Mutating a minibinder against a Burkholderiaceae cupin domain

The target was the cupin domain of a predicted mannose-6-phosphate isomerase from Burkholderiaceae.

Target sequence: MDDIVQLSGNGNAAESGRAFSYEMAVSHLTTPKAMFMCLATIEPGETIPPHMHPEGTETILHILSGRVEHRYGKNLEKTMLNQPGDFIFIPGNVPHQPVNLSSTEPVTAIVACNFDISIDGNSIPYAGTP

Starting binder: SKEELALARVDLVKDEEDRSLRRRMVRQIFRAYRLNAEDHKDPGVTPDAFLVASMEAFRDWFLFTSPTKDGERQRRNERALRDVLALVRSLL

The two are predicted to dock like this:
């Protein structure tokens, strides 16, 4: 396919009742083969359960609004606070847990990946040492 | 393997959509178990304890990522999750 394709931001907002949502950059005419990008939102006060992505995956975040605390590492022992304008790189096999500590403001971010993050098996639930 | 036993039990489910959902759940639980177990964890943790922890992590992930406005699908998802977790636990 030799055409430029536009995906308009046309209200693919998360279903009501979800604490986390994203929209993938996908074309019904062509599917990106190497790069994926989406808008992600974490609602106020929500904690995403701990997870990781498979070895070889790469995820880059760019925070647009709100503040997110990322907990990460083998038992989620490390933390960082991410602010609007920050870029965050998350390699595969690194457990992480994003937390929106604000009771009023959502976190929004651009997420860029070398894998399709929307496929169920590409986010692996993480259990620390029991 | 416990995964093969769980899949064999799920394959007895007659409804194809329900069976497919339950198979995906079993596969994701055991993938999480294998990958988390291959992380450099203390050798003092039993395989069964770690499988239980991975089941609980999967439950939390599924409930967070799978809500839907479709009440019938929501009820089906929750029933399938409950049944799959009980099945895997029965194999410990």
């Amino acid at each position: 396919m030799d055409d430029i394709v536009q995906l308009s931001g046309n209200g693919n907002a998360a279903e009501s009742g979800r604490a986390f949502s994203y929209e993938m950059a996908v074309s019904h005419l062509t599917t990106p083969k190497a790069m994926f990008m989406c808008l992600a939102t974490i609602e106020p006060g929500e904690t995403i359960p701990p997870h990781m992505h498979p070895e070889g995956t790469e995820t880059i975040l760019h925070i647009l609004s709100g503040r997110v605390e990322h907990r990460y590492g083998k038992n989620l022992e490390k933390t960082m606070l991410n602010q609007p304008g920050d870029f965050i790189f998350i390699p595969g096999n690194v457990p992480h847990q994003p937390v929106n500590l604000s009771s009023t403001e959502p976190v929004t971010a651009i997420v860029a990946c070398n894998f399709d993050i929307s496929i169920d098996g590409n986010s692996i639930p993480y259990a620390g040492t029991p | 393997s416990k995964e093969e036993l769980a899949l064999a039990r799920v394959d007895l489910v007659k409804d194809e959509e329900d069976r497919s959902l339950r198979r995906r759940m079993v596969r994701q639980i055991f993938r999480a178990y294998r990958l988390n177990a291959e992380d450099h964890k203390d050798p003092g943790v039993t395989p069964d304890a770690f499988l239980v922890a991975s089941m609980e992590a999967f439950r939390d992930w599924f409930l967070f990522t799978s809500p839907t406005k479709d009440g019938e699908r929501q009820r089906r998802n929750e029933r399938a999750l409950r049944d799959v977790l009980a099945l895997v636990r029965s194999l410990l």

None of these binders was made or tested in a lab; all structures and binding effects are computed predictions.

1. The first design combined F50W and W61R, and came out far behind the starting binder in the prediction. On binder helix 3, F50 had touched target P130, while W61 had nestled among target I48, P49, H51, S123 and P125. A charged arginine may suit that largely nonpolar patch poorly, but no reliable model of the complex emerged to show why. The starting binder remained the current lead.

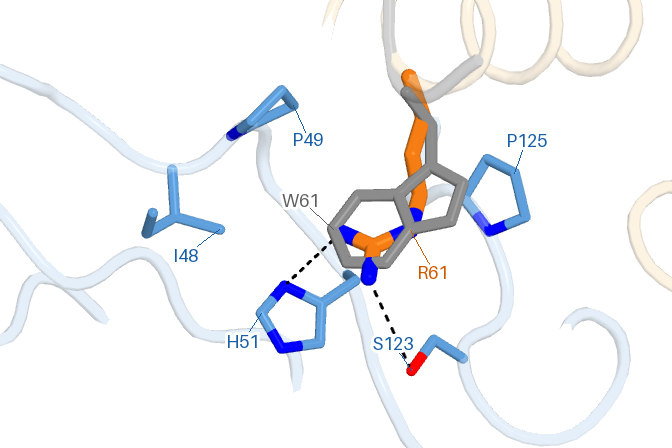
W61R near target I48, P49, H51, S123 and P125, with the old side chain gray, the new one orange and target residues blue. These views use one predicted model apiece and draw its polar contacts as dashes; the description keeps to bonds found in a majority of the models.

2. N36L with F58G fell behind the current lead. On helix 2, leucine kept contact with target Y126 and reached G128, but could not reproduce the asparagine's hydrogen bond to the target P125 backbone. Glycine on helix 3 gave up most of the contact with that same proline. The binder also shifted, so the cost could not be assigned to either mutation.

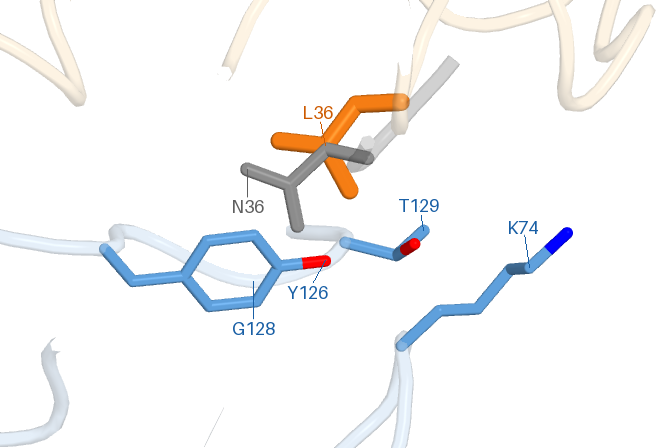
N36L near target K74, Y126, G128 and T129, with the old binder laid onto the new pose.

3. Next came K41L and F64L, which the prediction placed behind the lead. Loop position 41 had no steady partner before or after. On helix 3, F64 had spread across target A19, F20, T47, I48 and P49, of which leucine retained only P49. That shrunken footprint was the likelier cause.

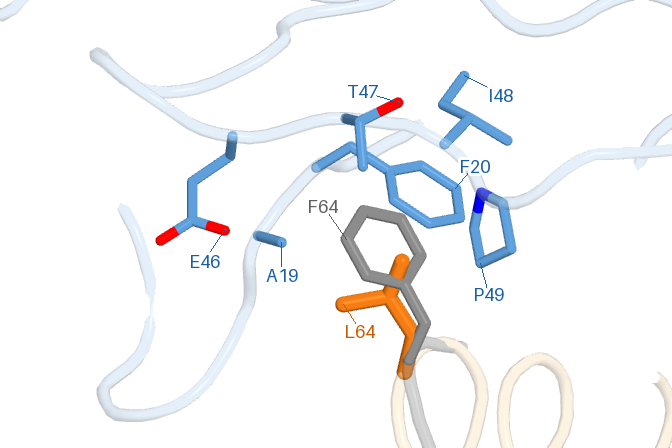
F64L beside target A19, F20, T47, I48 and P49.

4. Pairing W61T with K69S put the design far behind. Threonine offers much less surface than tryptophan to the patch around target P49 and P125, and serine shortened a loop side chain that had rested against target S16. The binder could not be placed with confidence, leaving its new contacts unknown.

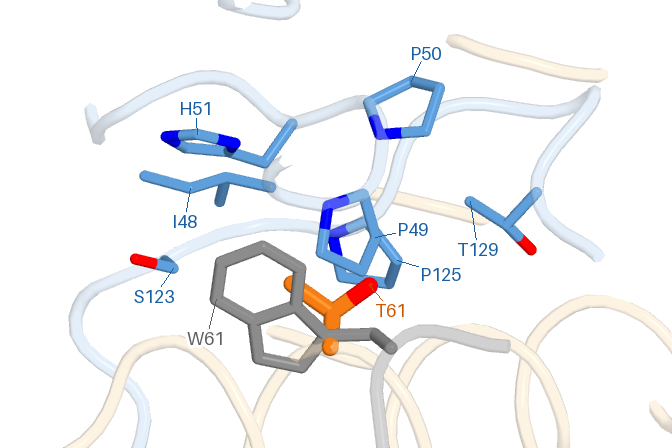
W61T among target I48, P49, H51, S123 and P125.

5. A design carrying N36F and F64R came out behind. F36 lay against target Y126 and A127 but lacked the hydrogen bond to the P125 backbone. R64 formed a salt bridge with target E46, yet kept only P49 from the old ring's partners. The new interactions apparently did not repay those losses.

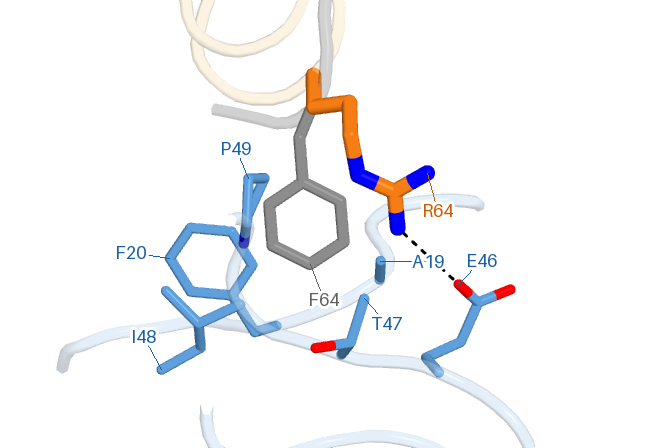
F64R with target A19, F20, E46 and P49.

6. K41W and A49V left the prediction about level with the lead, and neither was kept. Even a tryptophan at loop position 41 found no lasting contact. On helix 3, valine turned the alanine's glancing approach to target P130 into proper packing, but the added nonpolar contact brought no clear benefit.

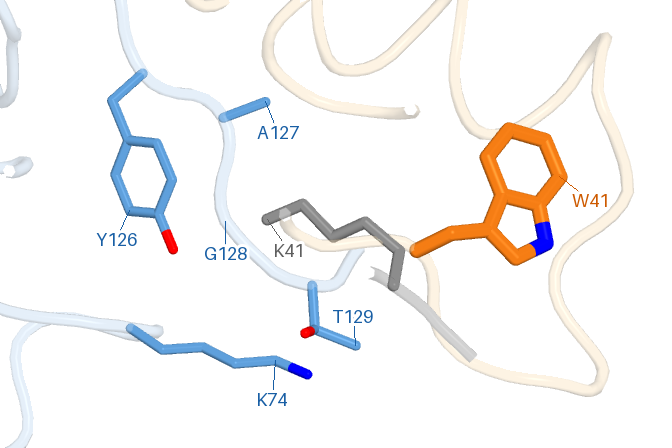
K41W shown with target K74 and Y126 through T129.

7. With R31L and D39P, both on helix 2, the design roughly tied, and the lead stayed. Leucine preserved the arginine's contact with target I124 while dropping its hydrogen bond to the G121 backbone, which suggested that the bond was dispensable. Position 39 only grazed target K74 as either residue.

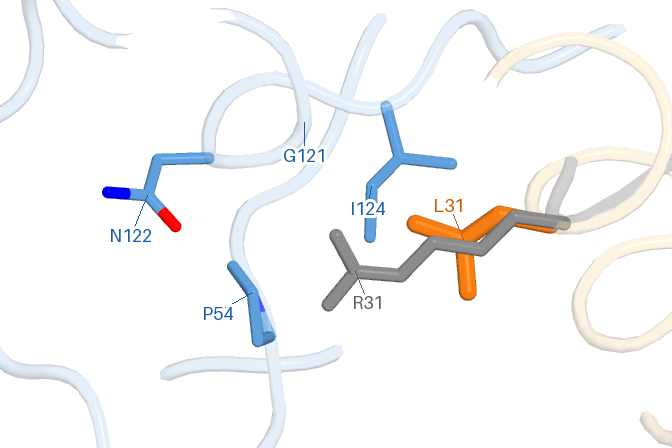
R31L near target P54, G121, N122 and I124.

8. Q28K plus W61V landed far behind in the prediction. Q28 on helix 2 had leaned on target D120, which a lysine might in principle attract, but the model gave no trustworthy arrangement to inspect. Replacing the broad W61 ring with a short, branched valine was the more plausible source of trouble.

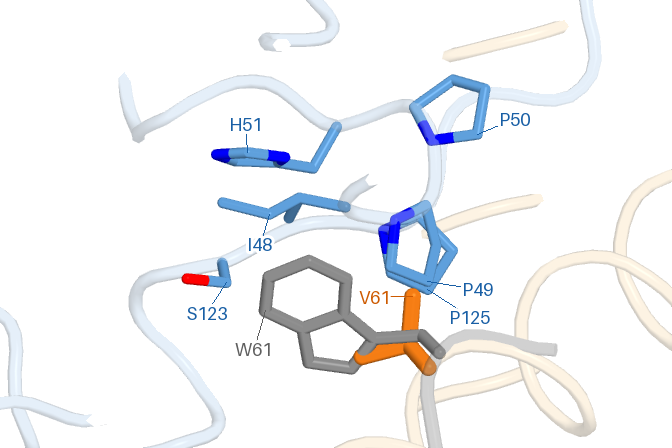
W61V beside target I48, P49, H51, S123 and P125.

9. The combination of D39A and A57L trailed the lead. A39 settled against target Y126, and L57 on helix 3 kept target P125 while trading A127 for Y126. The binder moved, and its V45, F50 and A53 all lost target P130. Perhaps leucine was too bulky for a spot where alanine had let the helix sit close.

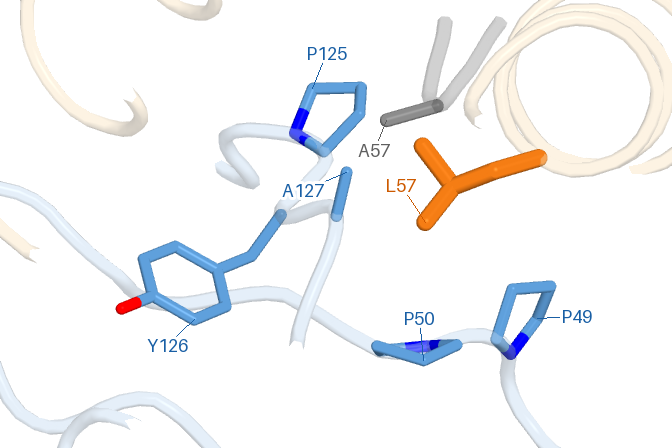
A57L near target P49, P125, Y126 and A127.

10. V45F and W61F together came out far behind. V45, in a binder loop, had touched target P130. Phenylalanine kept position 61 aromatic, though with a smaller ring and no indole NH. Without a dependable pose, a poor fit there could not be separated from crowding at position 45.

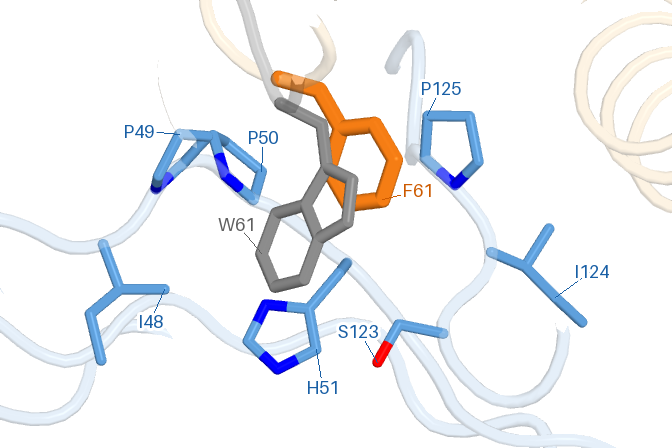
W61F among target I48, P49, H51, S123 and P125.

11. For A53V with F64E, the prediction was behind the lead. V53 on helix 3 kept target P130 and added A127. E64 held on to P49 alone among the ring's target partners and brought a negative charge close to target E46. Lost packing and repulsion probably outweighed the contacts gained elsewhere.

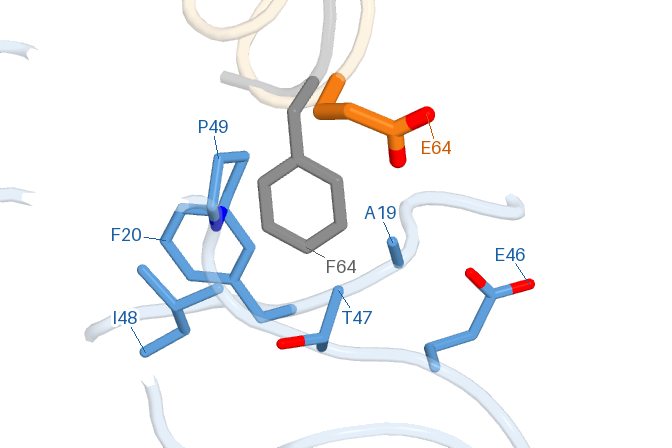
F64E beside target A19, F20, E46 and P49.

12. Introducing R31W and K69H moved the design behind. W31 touched target P54 and I124 but lost the hydrogen bond to the G121 backbone, while H69 only brushed target E15 and S16. Design 7 had tolerated losing that bond, so the tryptophan's bulk or the looser loop contact seemed a better explanation.

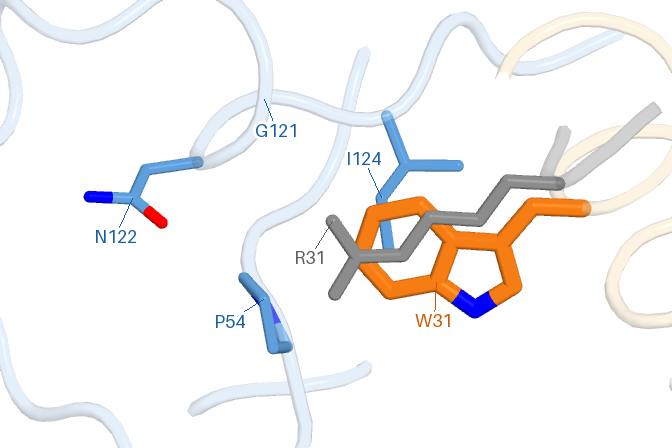
R31W with target P54, G121, N122 and I124.

13. A57W and W61M, one turn apart on helix 3, finished far behind. The pair put a large ring where alanine had fitted against target P125 and A127, and a flexible chain where tryptophan had spanned target P49 and P125. Either could have disturbed the fit, and the modelled complex was too uncertain to say which.

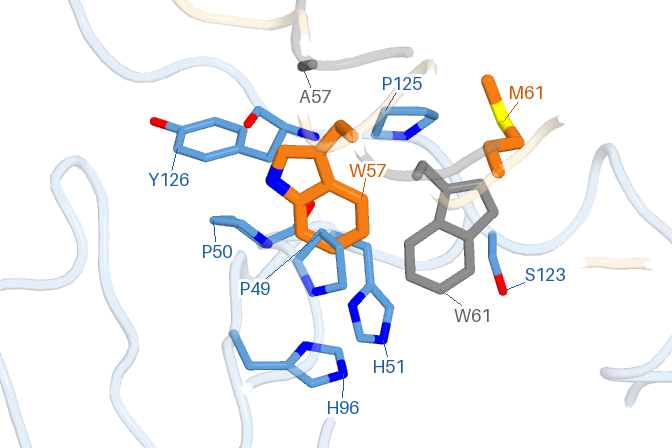
W61M and A57W near target P49, H51, S123, P125 and Y126, with the variant laid onto the earlier design's pose.

14. Q28S with V45A came out about even and was not carried forward. Serine let go of target D120, suggesting that this contact mattered little. Alanine at 45 still reached target P130, and binder A49 took over from A53 as another partner for that proline.

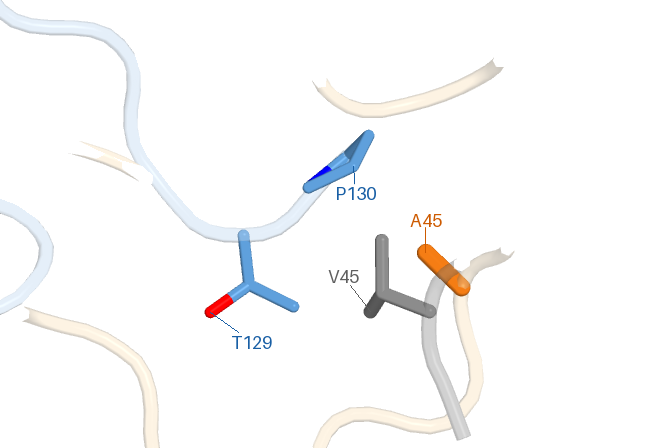
V45A beside target T129 and P130.

15. F64G and T68R made little difference to the prediction, so the lead was unchanged. Glycine surrendered nearly all of the ring's packing. In the following loop, however, R68 formed a salt bridge with target E46 and a backbone-to-backbone hydrogen bond with target G17. Since the other designs lacking F64 had fallen behind, these gains may have compensated, although T68R was never tried alone.

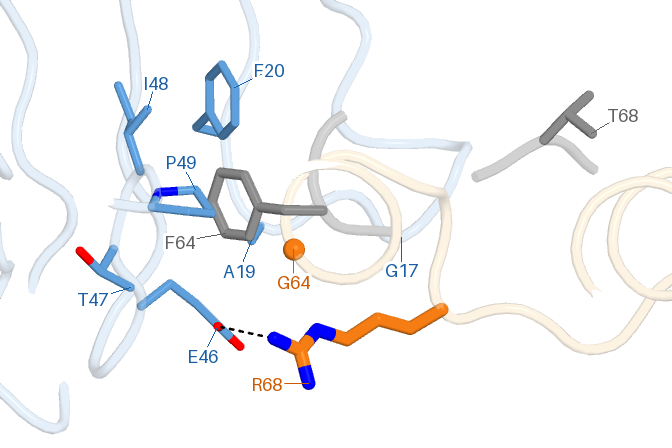
F64G and T68R near target G17, A19, F20, E46 and P49.

16. The design with F50T and W61L ran about level with the lead, without replacing it. T50 scarcely reached target P130. L61 lost target I48 and H51 but kept P49, S123 and P125, and binder A32 and H40 gained contacts with target P125 and A127, respectively. Tryptophan was therefore not indispensable, though the contacts did not explain why this design fared so differently from those with phenylalanine or methionine at 61.

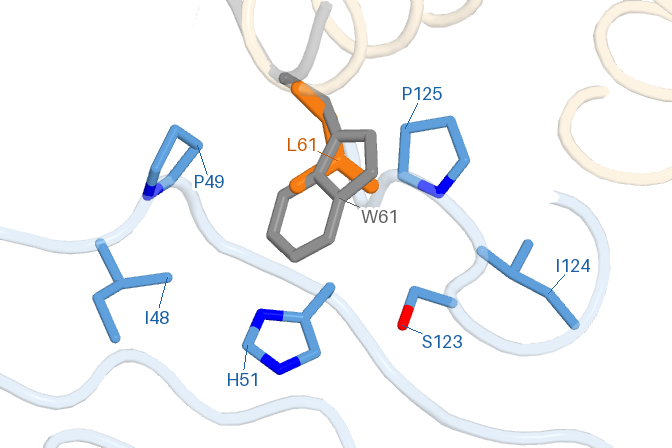
W61L among target I48, P49, H51, S123 and P125.

17. Two alanine mutations, N36A and P67A, came out neither ahead nor behind, and the pair was set aside. A36 had no steady target contact, while A67 in the loop preserved the backbone hydrogen bond to target R18. Losing the N36 hydrogen bond was tolerable here, so designs 2 and 5 may have suffered more from bulkier replacements or their accompanying mutations.

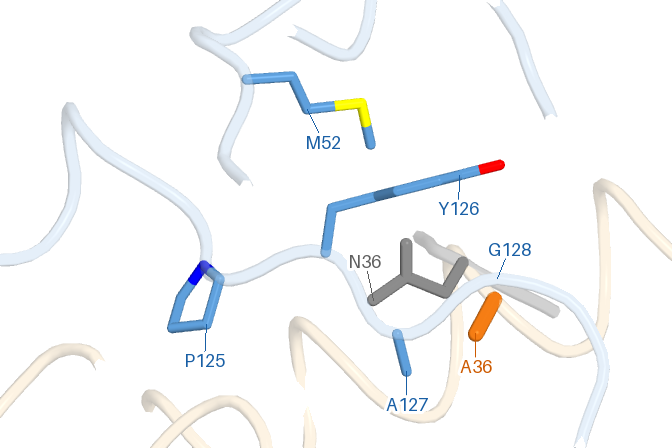
N36A near target M52, P125, Y126 and A127.

18. P43D joined P67A in the next design, which came out ahead in the prediction. Loop residue P43 had lacked a steady partner, whereas aspartate lay against target T129 and hydrogen-bonded to it. A67 again kept its bond to target R18. The new polar contact was the likelier contributor, although P43D was not tried by itself. Both mutations passed into the new lead.

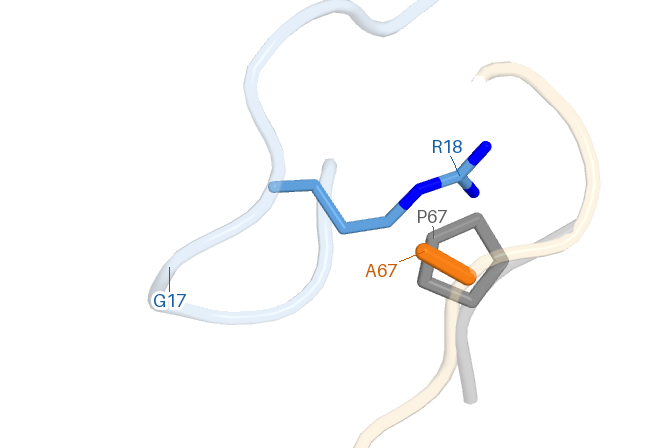
P67A beside target G17 and R18.

19. Added to that lead, L35A and F50V came out ahead and were kept. Both reduced direct contact: A35 on helix 2 now only skimmed target I124, as V50 did target P130. Meanwhile binder D39 settled against target Y126, and binder H40 exchanged its hydrogen bond to Y126 for one to the target G128 backbone, also reaching P130. The smaller side chains may have let helix 2 seat more favorably.

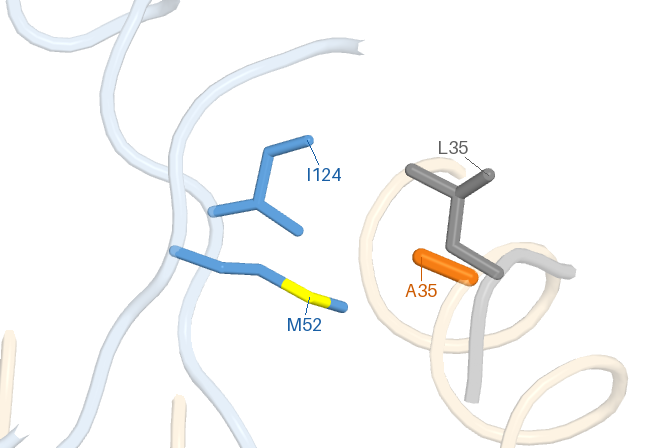
L35A next to target M52 and I124.

The best design overall was design 19, which carried L35A, P43D, F50V and P67A. It came out far ahead of the starting binder in the prediction, with a confidently modelled interface.

Final binder: SKEELALARVDLVKDEEDRSLRRRMVRQIFRAYRANAEDHKDDGVTPDAVLVASMEAFRDWFLFTSATKDGERQRRNERALRDVLALVRSLL

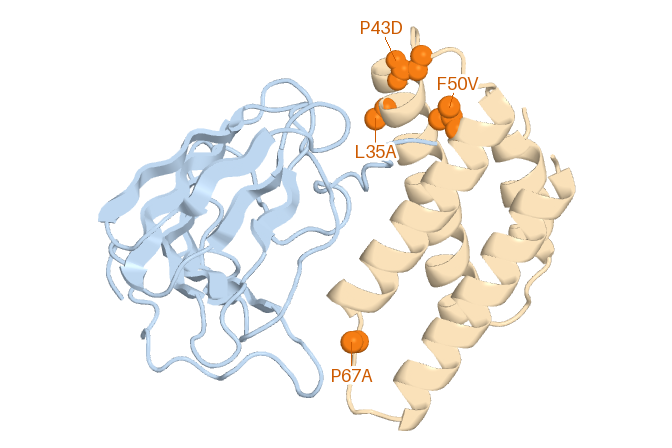
The whole final complex, with the target pale blue, the binder pale orange and the side chains at L35A, P43D, F50V and P67A as orange spheres.

The predictions favored a nonpolar face on binder helix 3, with W61 against target P49, H51, S123 and P125, and F64 over target A19, F20, I48 and P49. Beside them, F58 and a small A57 met target P125, and A53 met P130. Helix 2 supplied polar partners, with N36, D39 and H40 hydrogen-bonding along target P125 to G128, largely to its backbone, and R31 reaching target G121 and I124. Smaller side chains at binder 35 and 50 were favored as a pair, as was aspartate at 43 alongside A67. In the final model, D43 formed a salt bridge with target K74.

The predictions generally argued against replacing binder W61 or F64. Only leucine at 61, paired with F50T, and glycine at 64, paired with T68R, held level. Designs with either charge at 64, tryptophan at 31, or large nonpolar residues at 36 or 57 also fell behind. Because every mutation came with a partner, these are tendencies to weigh rather than isolated effects.